User: The target is a DUF7716 domain-containing protein from Gammaproteobacteria.

Target sequence: MDLESKRLDWWINNLKTMPRDIWLWVWQEANSLQPDTRCFAVDDGIDLSPEEQDQREVDLENSDLMCFFHKDQLEDIEQNLKAQKKDYDQRDLYAAINYYWKNDAFINLGSV

Starting minibinder: MSEEKQKLKREVYRAYKKMSPEEQAEFEREVEEIQERLVREGLIPPGAFIKDIAAIIVYIAARQ

Predicted complex (target, then binder):
């Protein structure tokens, strides 16, 4: 299975110019998401049957990958962060990304 | 399990993407109403992404 892979920071910097929906997958051994984390782009597969989707995802998991975010989720995380802190930096962004990954919720900077 | 929830999120996303813009807006309004109730009741944290909330609702309902 040949997948396009780039660093997470590359995907974040290019989200707005991508013409199609993708899911980002990472190695199952990943325990945090960092700028240099290698992420594999998998097409949404909207036209595949449920059985074809299931088989494709099984094949990815058997290749030691796990799905973490749709590109829209990354865009929404950044937009939520910007609304809380206009001048956020990369450290702030990756804290927000990892918070979402662990909690299924946007980070709240006012609670810290 | 986390894999089960992630699979539901992908399924909800694909269904959402097949909706017309009007259907998408109505879906989002319906999910927002449920999200607000569940947050008020302390059942989910605030700030979840709306498609994630829909998948969480389906996951919880399927386990009942």
């Amino acid at each position: 299975m040949d997948l396009e892979s780039k660093r997470l920071d590359w995907w974040i910097n290019n989200l707005k110019t991508m013409p199609r929906d993708i899911w980002l997958w990472v190695w199952q051994e990943a325990n945090s998401l960092q700028p240099d984390t290698r992420c594999f782009a998998v097409d949404d597969g909207i036209d595949l049957s449920p059985e074809e989707q299931d088989q494709r995802e099984v094949d990815l998991e058997n290749s030691d990958l796990m799905c973490f975010f749709h590109k829209d989720q990354l865009e929404d995380i950044e937009q939520n962060l910007k609304a809380q802190k206009k001048d956020y930096d990369q450290r702030d962004l990756y804290a927000a990304i990892n918070y979402y990954w662990k909690n299924d919720a946007f980070i709240n900077l006012g609670s810290v | 399990m986390s894999e089960e929830k992630q699979k539901l999120k992908r399924e909800v996303y694909r269904a959402y993407k097949k909706m017309s813009p009007e259907e998408q807006a109505e879906f989002e309004r319906e999910v927002e109403e449920i999200q607000e109730r569940l947050v008020r009741e302390g059942l989910i944290p605030p700030g979840a992404f709306i498609k994630d909330i829909a998948a969480i609702i389906v996951y919880i309902a399927a386990r009942q």

Advisor: All structures and binding effects discussed here are computed predictions, not measurements.

User: What do Y13M and R14Y do together? Binder Tyr13 rests on target Trp23 and His70, while binder Arg14 touches target Asp44, Ile46 and Gln53 and pairs with Glu57.

Advisor: The design is a much poorer predicted binder, with no reliable placement on the target. Losing aromatic packing, a charge pair or both may be responsible.

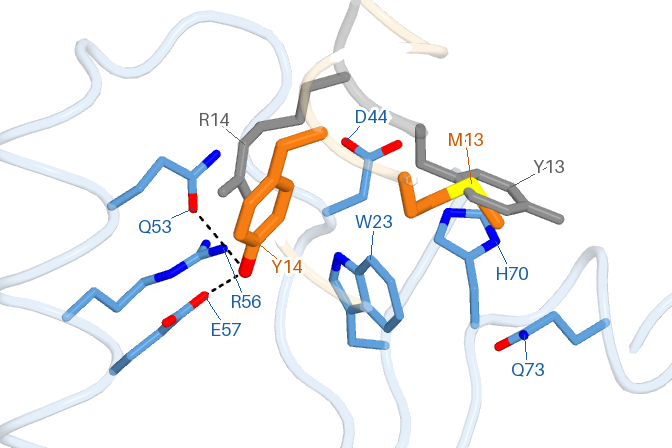
Y13M and R14Y near target Trp23, Asp44, Glu57 and His70, with old side chains gray, new ones orange and target residues blue. Throughout, dashed lines are the polar contacts of just the one model drawn; the text counts only contacts that most of the models share.

User: What about K18M? Binder Lys18 lies against target Ile46.

Advisor: This is a poorer predicted binder than the start. Its position is uncertain, so contacts cannot explain why.

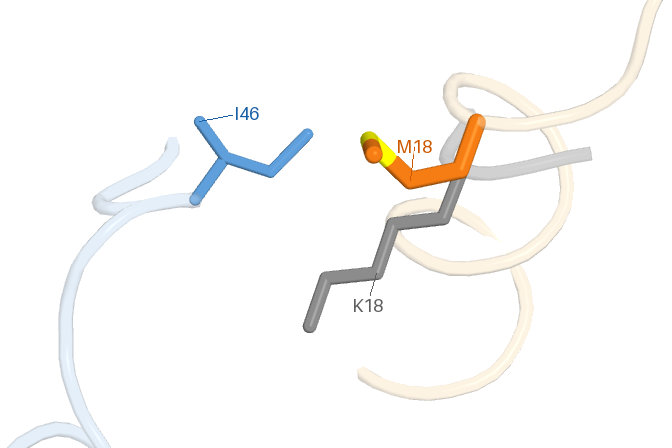
K18M beside target Ile46.

User: And K9Y? Lys9, in the binder's first helix, forms a salt bridge with target Asp104.

Advisor: That gives a poorer predicted binder. The tyrosine meets target Trp23 and Gln73, and the binder shifts. The new packing probably cannot replace the charge pair.

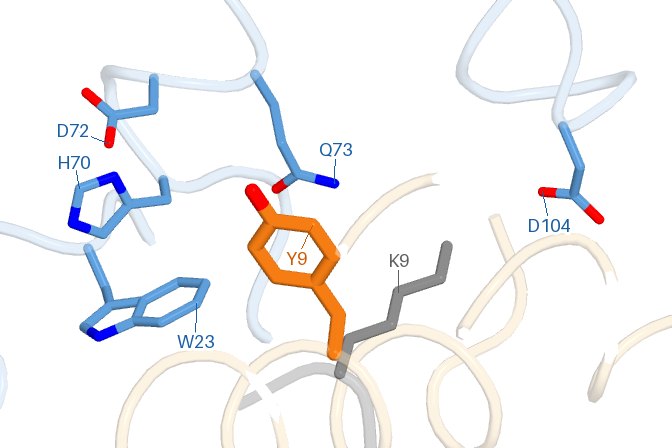
K9Y with target Trp23, Gln73 and Asp104.

User: How does K51R fare? Lys51, in the binder's third helix, has no steady target contact.

Advisor: It makes a much better predicted binder and becomes the best design so far. The arginine lies against target Asp72 and forms a salt bridge, plausibly helped by its reach and broad charged tip. Elsewhere, binder Met1, Gln6 and Ala48 gain contacts with target Trp101, Phe68 and Tyr100, respectively.

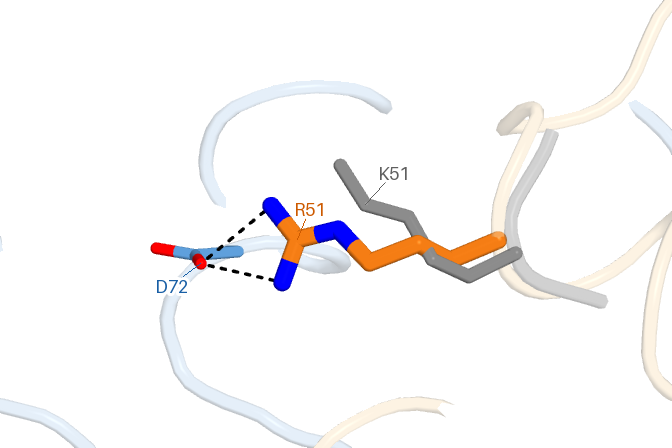
K51R beside target Asp72.

User: Keeping K51R, what about K7R with F49G? Binder Lys7 pairs with target Asp54. Phe49, in the binder's loop, touches target Asp72, Gln73 and Asp76, and its backbone hydrogen-bonds to Tyr100.

Advisor: The result is a far poorer predicted binder. The arginine pairs with target Glu61 instead, and the glycine only grazes Phe106. A looser loop may contribute, but the swaps' effects are not separated.

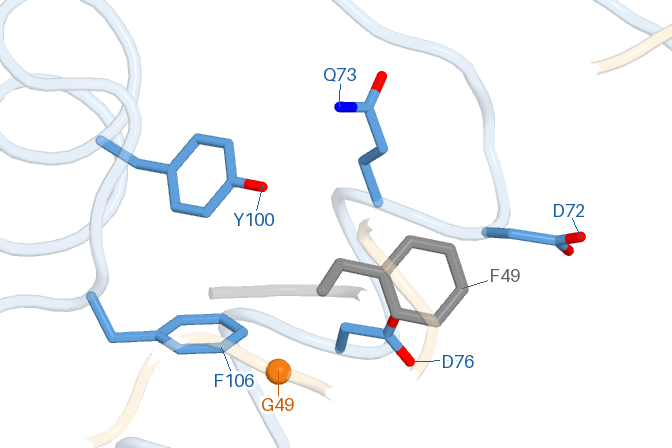
F49G with target Asp76, Tyr100 and Phe106.

User: And Y13R with F49V? Binder Tyr13 touches target Trp23, His70 and Gln73, and binder Phe49 has the contacts just described.

Advisor: Together they make a much poorer predicted binder that finds no dependable pose. Both remove aromatic packing, and either could be responsible.

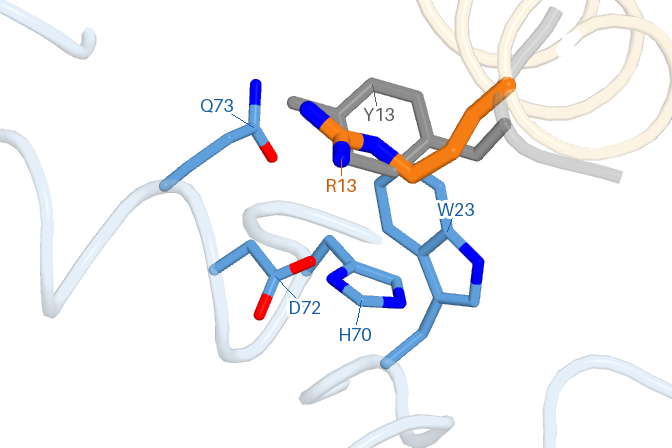
Y13R near target Trp23, His70 and Gln73.

User: What does F49N do alone, replacing the ring against target Asp72, Gln73 and Asp76?

Advisor: It yields a poorer predicted binder. The asparagine hydrogen-bonds to target Asp76 and Tyr100 and touches Phe106, reasonable contacts that leave the decline unexplained.

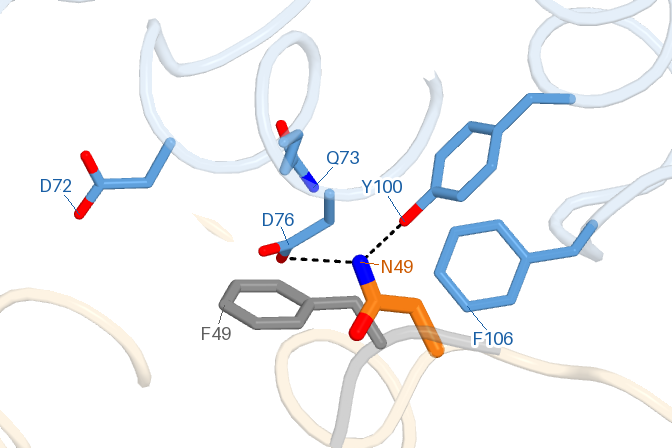
F49N with target Asp76, Tyr100 and Phe106.

User: What about A48G? Ala48, in the binder's loop, rests on target Tyr100.

Advisor: This design is a much poorer predicted binder. The glycine merely brushes target Phe106, and binder Gly47 loses its backbone hydrogen bond to that residue. Removing the methyl group may unsettle this version of the loop.

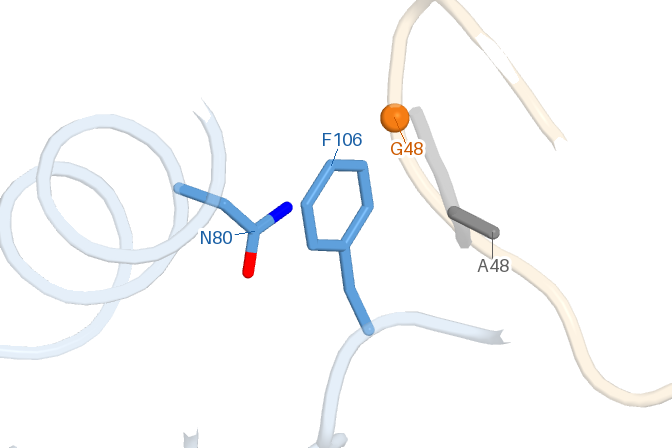
A48G near target Asn80 and Phe106, with the old binder overlaid on the new pose.

User: And E3H? Binder Glu3 sits near target Glu61, another negative charge.

Advisor: A far poorer predicted binder results. The histidine hardly reaches target Glu61, while binder Ala48, Arg51 and Asp52 lose packing contacts. Easing repulsion might be expected to help, so the local chemistry does not explain this.

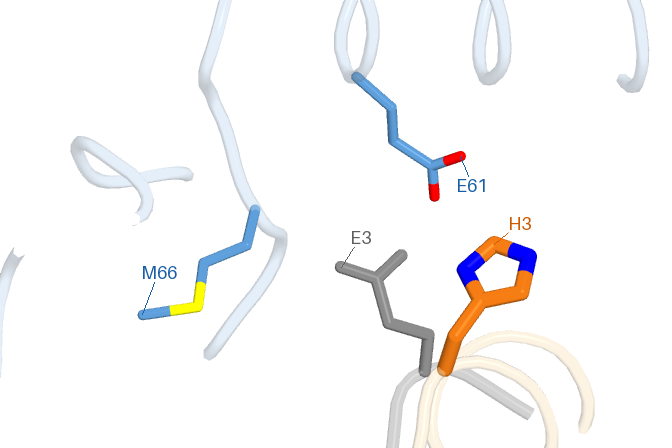
E3H near target Glu61 and Met66.

User: How about F49W, enlarging the ring that touches target Asp72, Gln73 and Asp76?

Advisor: It is a poorer predicted binder. Tryptophan keeps those contacts, reaches target Phe106 and hydrogen-bonds to Asp76, but binder Tyr13, Lys17 and Ala48 lose some packing. Its bulk may disturb the wider fit.

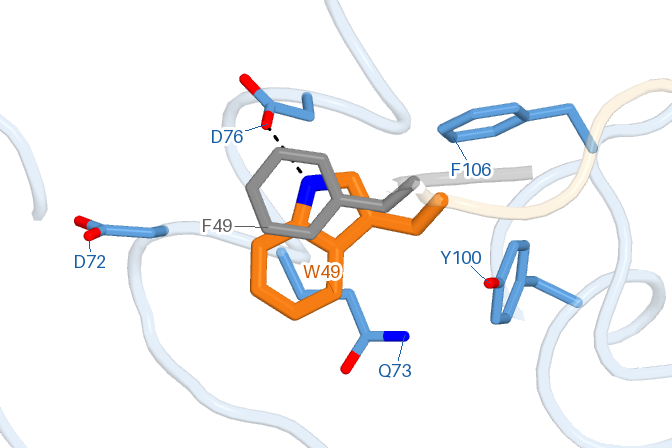
F49W with target Asp72, Gln73, Asp76 and Phe106.

User: What does K9R do to the lysine's salt bridge with target Asp104?

Advisor: The design is a much poorer predicted binder, although the bridge survives. The arginine also touches target Trp23, while binder Tyr13 and Ala48 lose contacts. As with tyrosine here, a larger group against target Trp23 may unseat other residues.

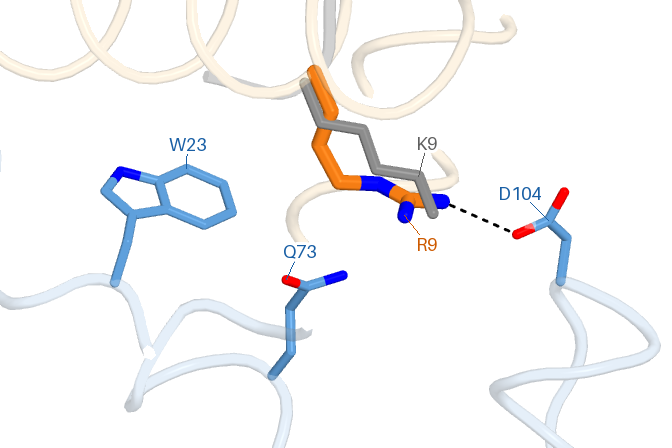
K9R with target Trp23 and Asp104.

User: And F49S, again replacing the ring against target Asp72, Gln73 and Asp76?

Advisor: This is a better predicted binder, and now the best design so far. Serine hydrogen-bonds to target Asp76 and keeps the backbone bond to Tyr100, while binder Lys17 gains a salt bridge with target Asp44. A compact hydroxyl may suit this acidic patch. Asparagine bonds to the same partners, so polarity alone seems insufficient.

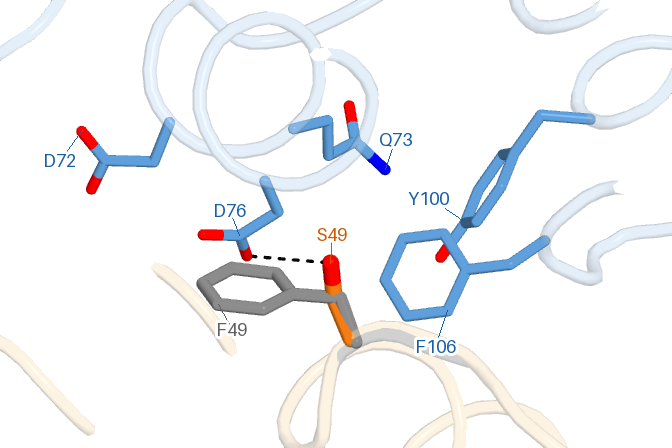
F49S with target Asp76 and Tyr100.

User: With K51R and F49S kept, what happens when A48G removes the methyl resting on target Tyr100?

Advisor: It is about as good a predicted binder, and the alanine stays. The glycine only skims target Tyr100, Ala105 and Phe106, and binder Gly47 again loses its backbone bond. The cost of this swap apparently depends on its neighbor at position 49.

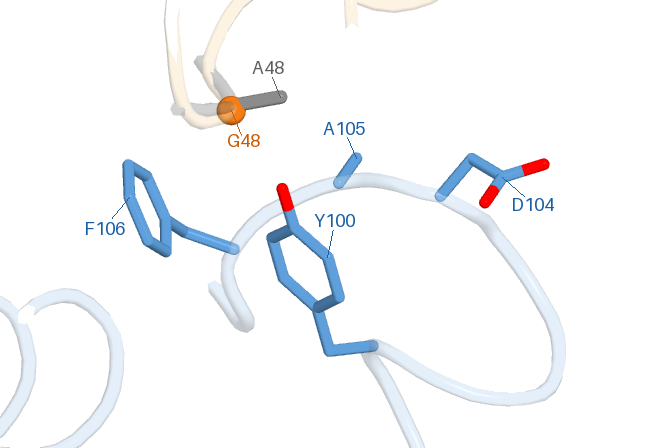
A48G near target Tyr100, Ala105 and Phe106.

User: What about R14I with S49I? Binder Arg14 bonds to target Asp44, Gln53 and Glu57 and touches Ile46. Binder Ser49 bonds to target Asp76 and Tyr100.

Advisor: The pair makes a far poorer predicted binder. Binder Ile14 retains only target Ile46, and binder Ile49 trades the hydrogen bond to target Asp76 for packing. Lost polar interactions at either site could be the cause.

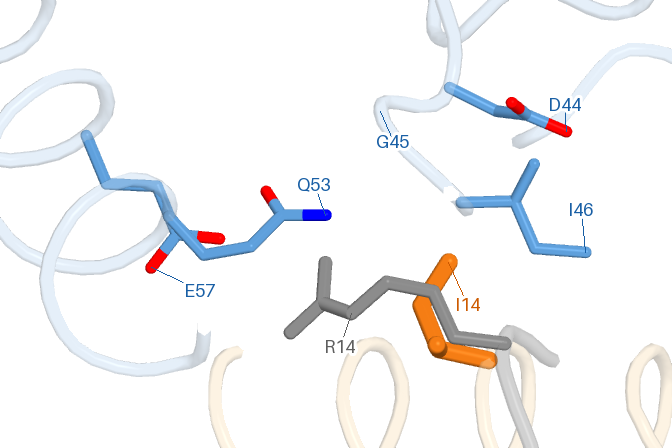
R14I with target Asp44, Ile46, Gln53 and Glu57.

User: And Q35G with P45L? Gln35, in the binder's second helix, has no steady target contact, while Pro45 in its loop touches target Ala105.

Advisor: They give a better predicted binder, the new best design so far. The glycine makes no steady contact either, and the leucine touches target Asn103 as well as Ala105. That wider packing may help, though neither swap is tested alone.

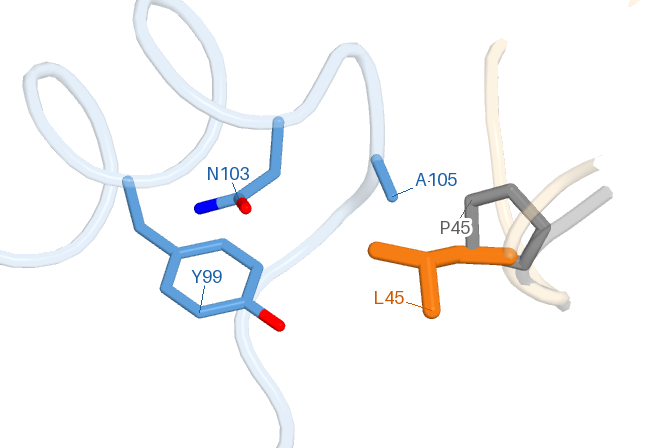
P45L near target Tyr99, Asn103 and Ala105.

User: Carrying both forward, what does K7R do? Binder Lys7 pairs with target Asp54 and Glu57.

Advisor: The design is a comparable predicted binder, and the lysine stays. The arginine loses both salt bridges and just brushes target Glu57, suggesting those bridges are dispensable here.

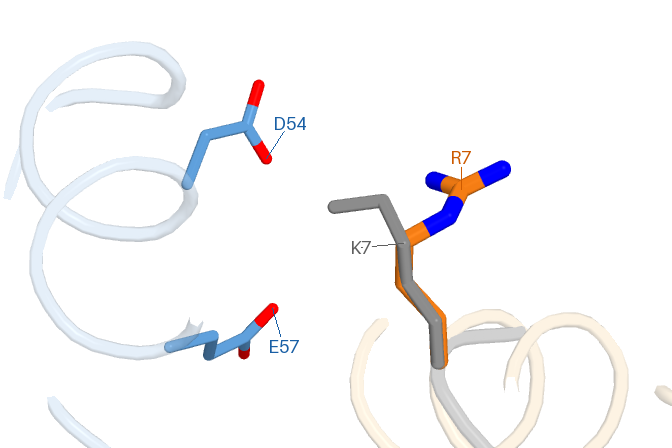
K7R near target Asp54 and Glu57.

User: What about A48G with S49N? Binder Ala48 rests on target Tyr100, and binder Ser49 bonds to target Asp76 and Tyr100.

Advisor: This is a much poorer predicted binder. The glycine scarcely meets the target, and the asparagine bonds to target Tyr100 but not Asp76. Since A48G changes little beside serine, the asparagine or the combination is the likelier cause.

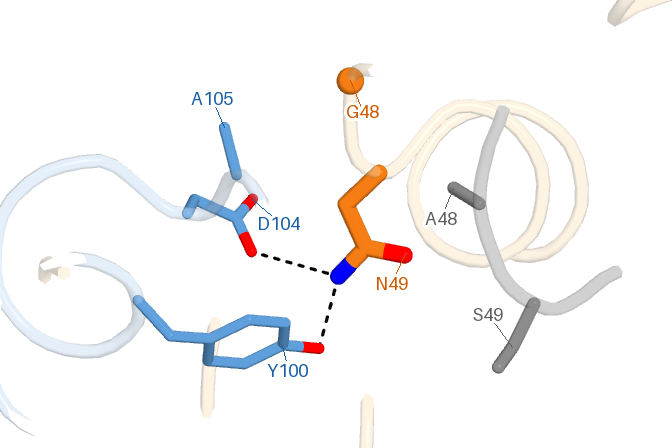
A48G and S49N near target Tyr100, Asp104 and Ala105, with the old binder overlaid on the new pose.

User: Which design is best overall?

Advisor: The one with Q35G, P45L, F49S and K51R is a much better predicted binder than the start, with a confidently modelled interface.

Its sequence: MSEEKQKLKREVYRAYKKMSPEEQAEFEREVEEIGERLVREGLILPGASIRDIAAIIVYIAARQ

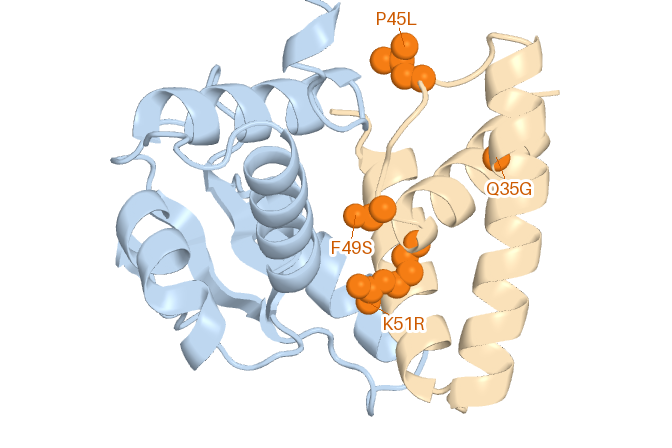
The final complex, with the target pale blue, the binder pale orange and side chains that differ from the start as orange spheres.

User: What does this target want from a binder?

Advisor: The predictions favor positive side chains facing its acidic surface. The clearest case is binder Arg51 against target Asp72. In the binder's first helix, Lys5 and Lys9 pair with target Asp104, and binder Arg10 and Arg14 with target Glu57, while binder Tyr13 lays an aromatic ring against target Trp23 and His70.

In the binder's loop, they favor a small hydroxyl at 49 for target Asp76, alanine at 48 on target Tyr100, and possibly leucine at 45 against target Asn103 and Ala105.

They disfavor bulkier residues at binder position 9, histidine at 3, methionine at 18, and tryptophan or asparagine at 49. Glycine at 48 is tolerated only beside serine. Replacing binder Tyr13 or Arg14 also looks risky, though that evidence comes only from paired swaps.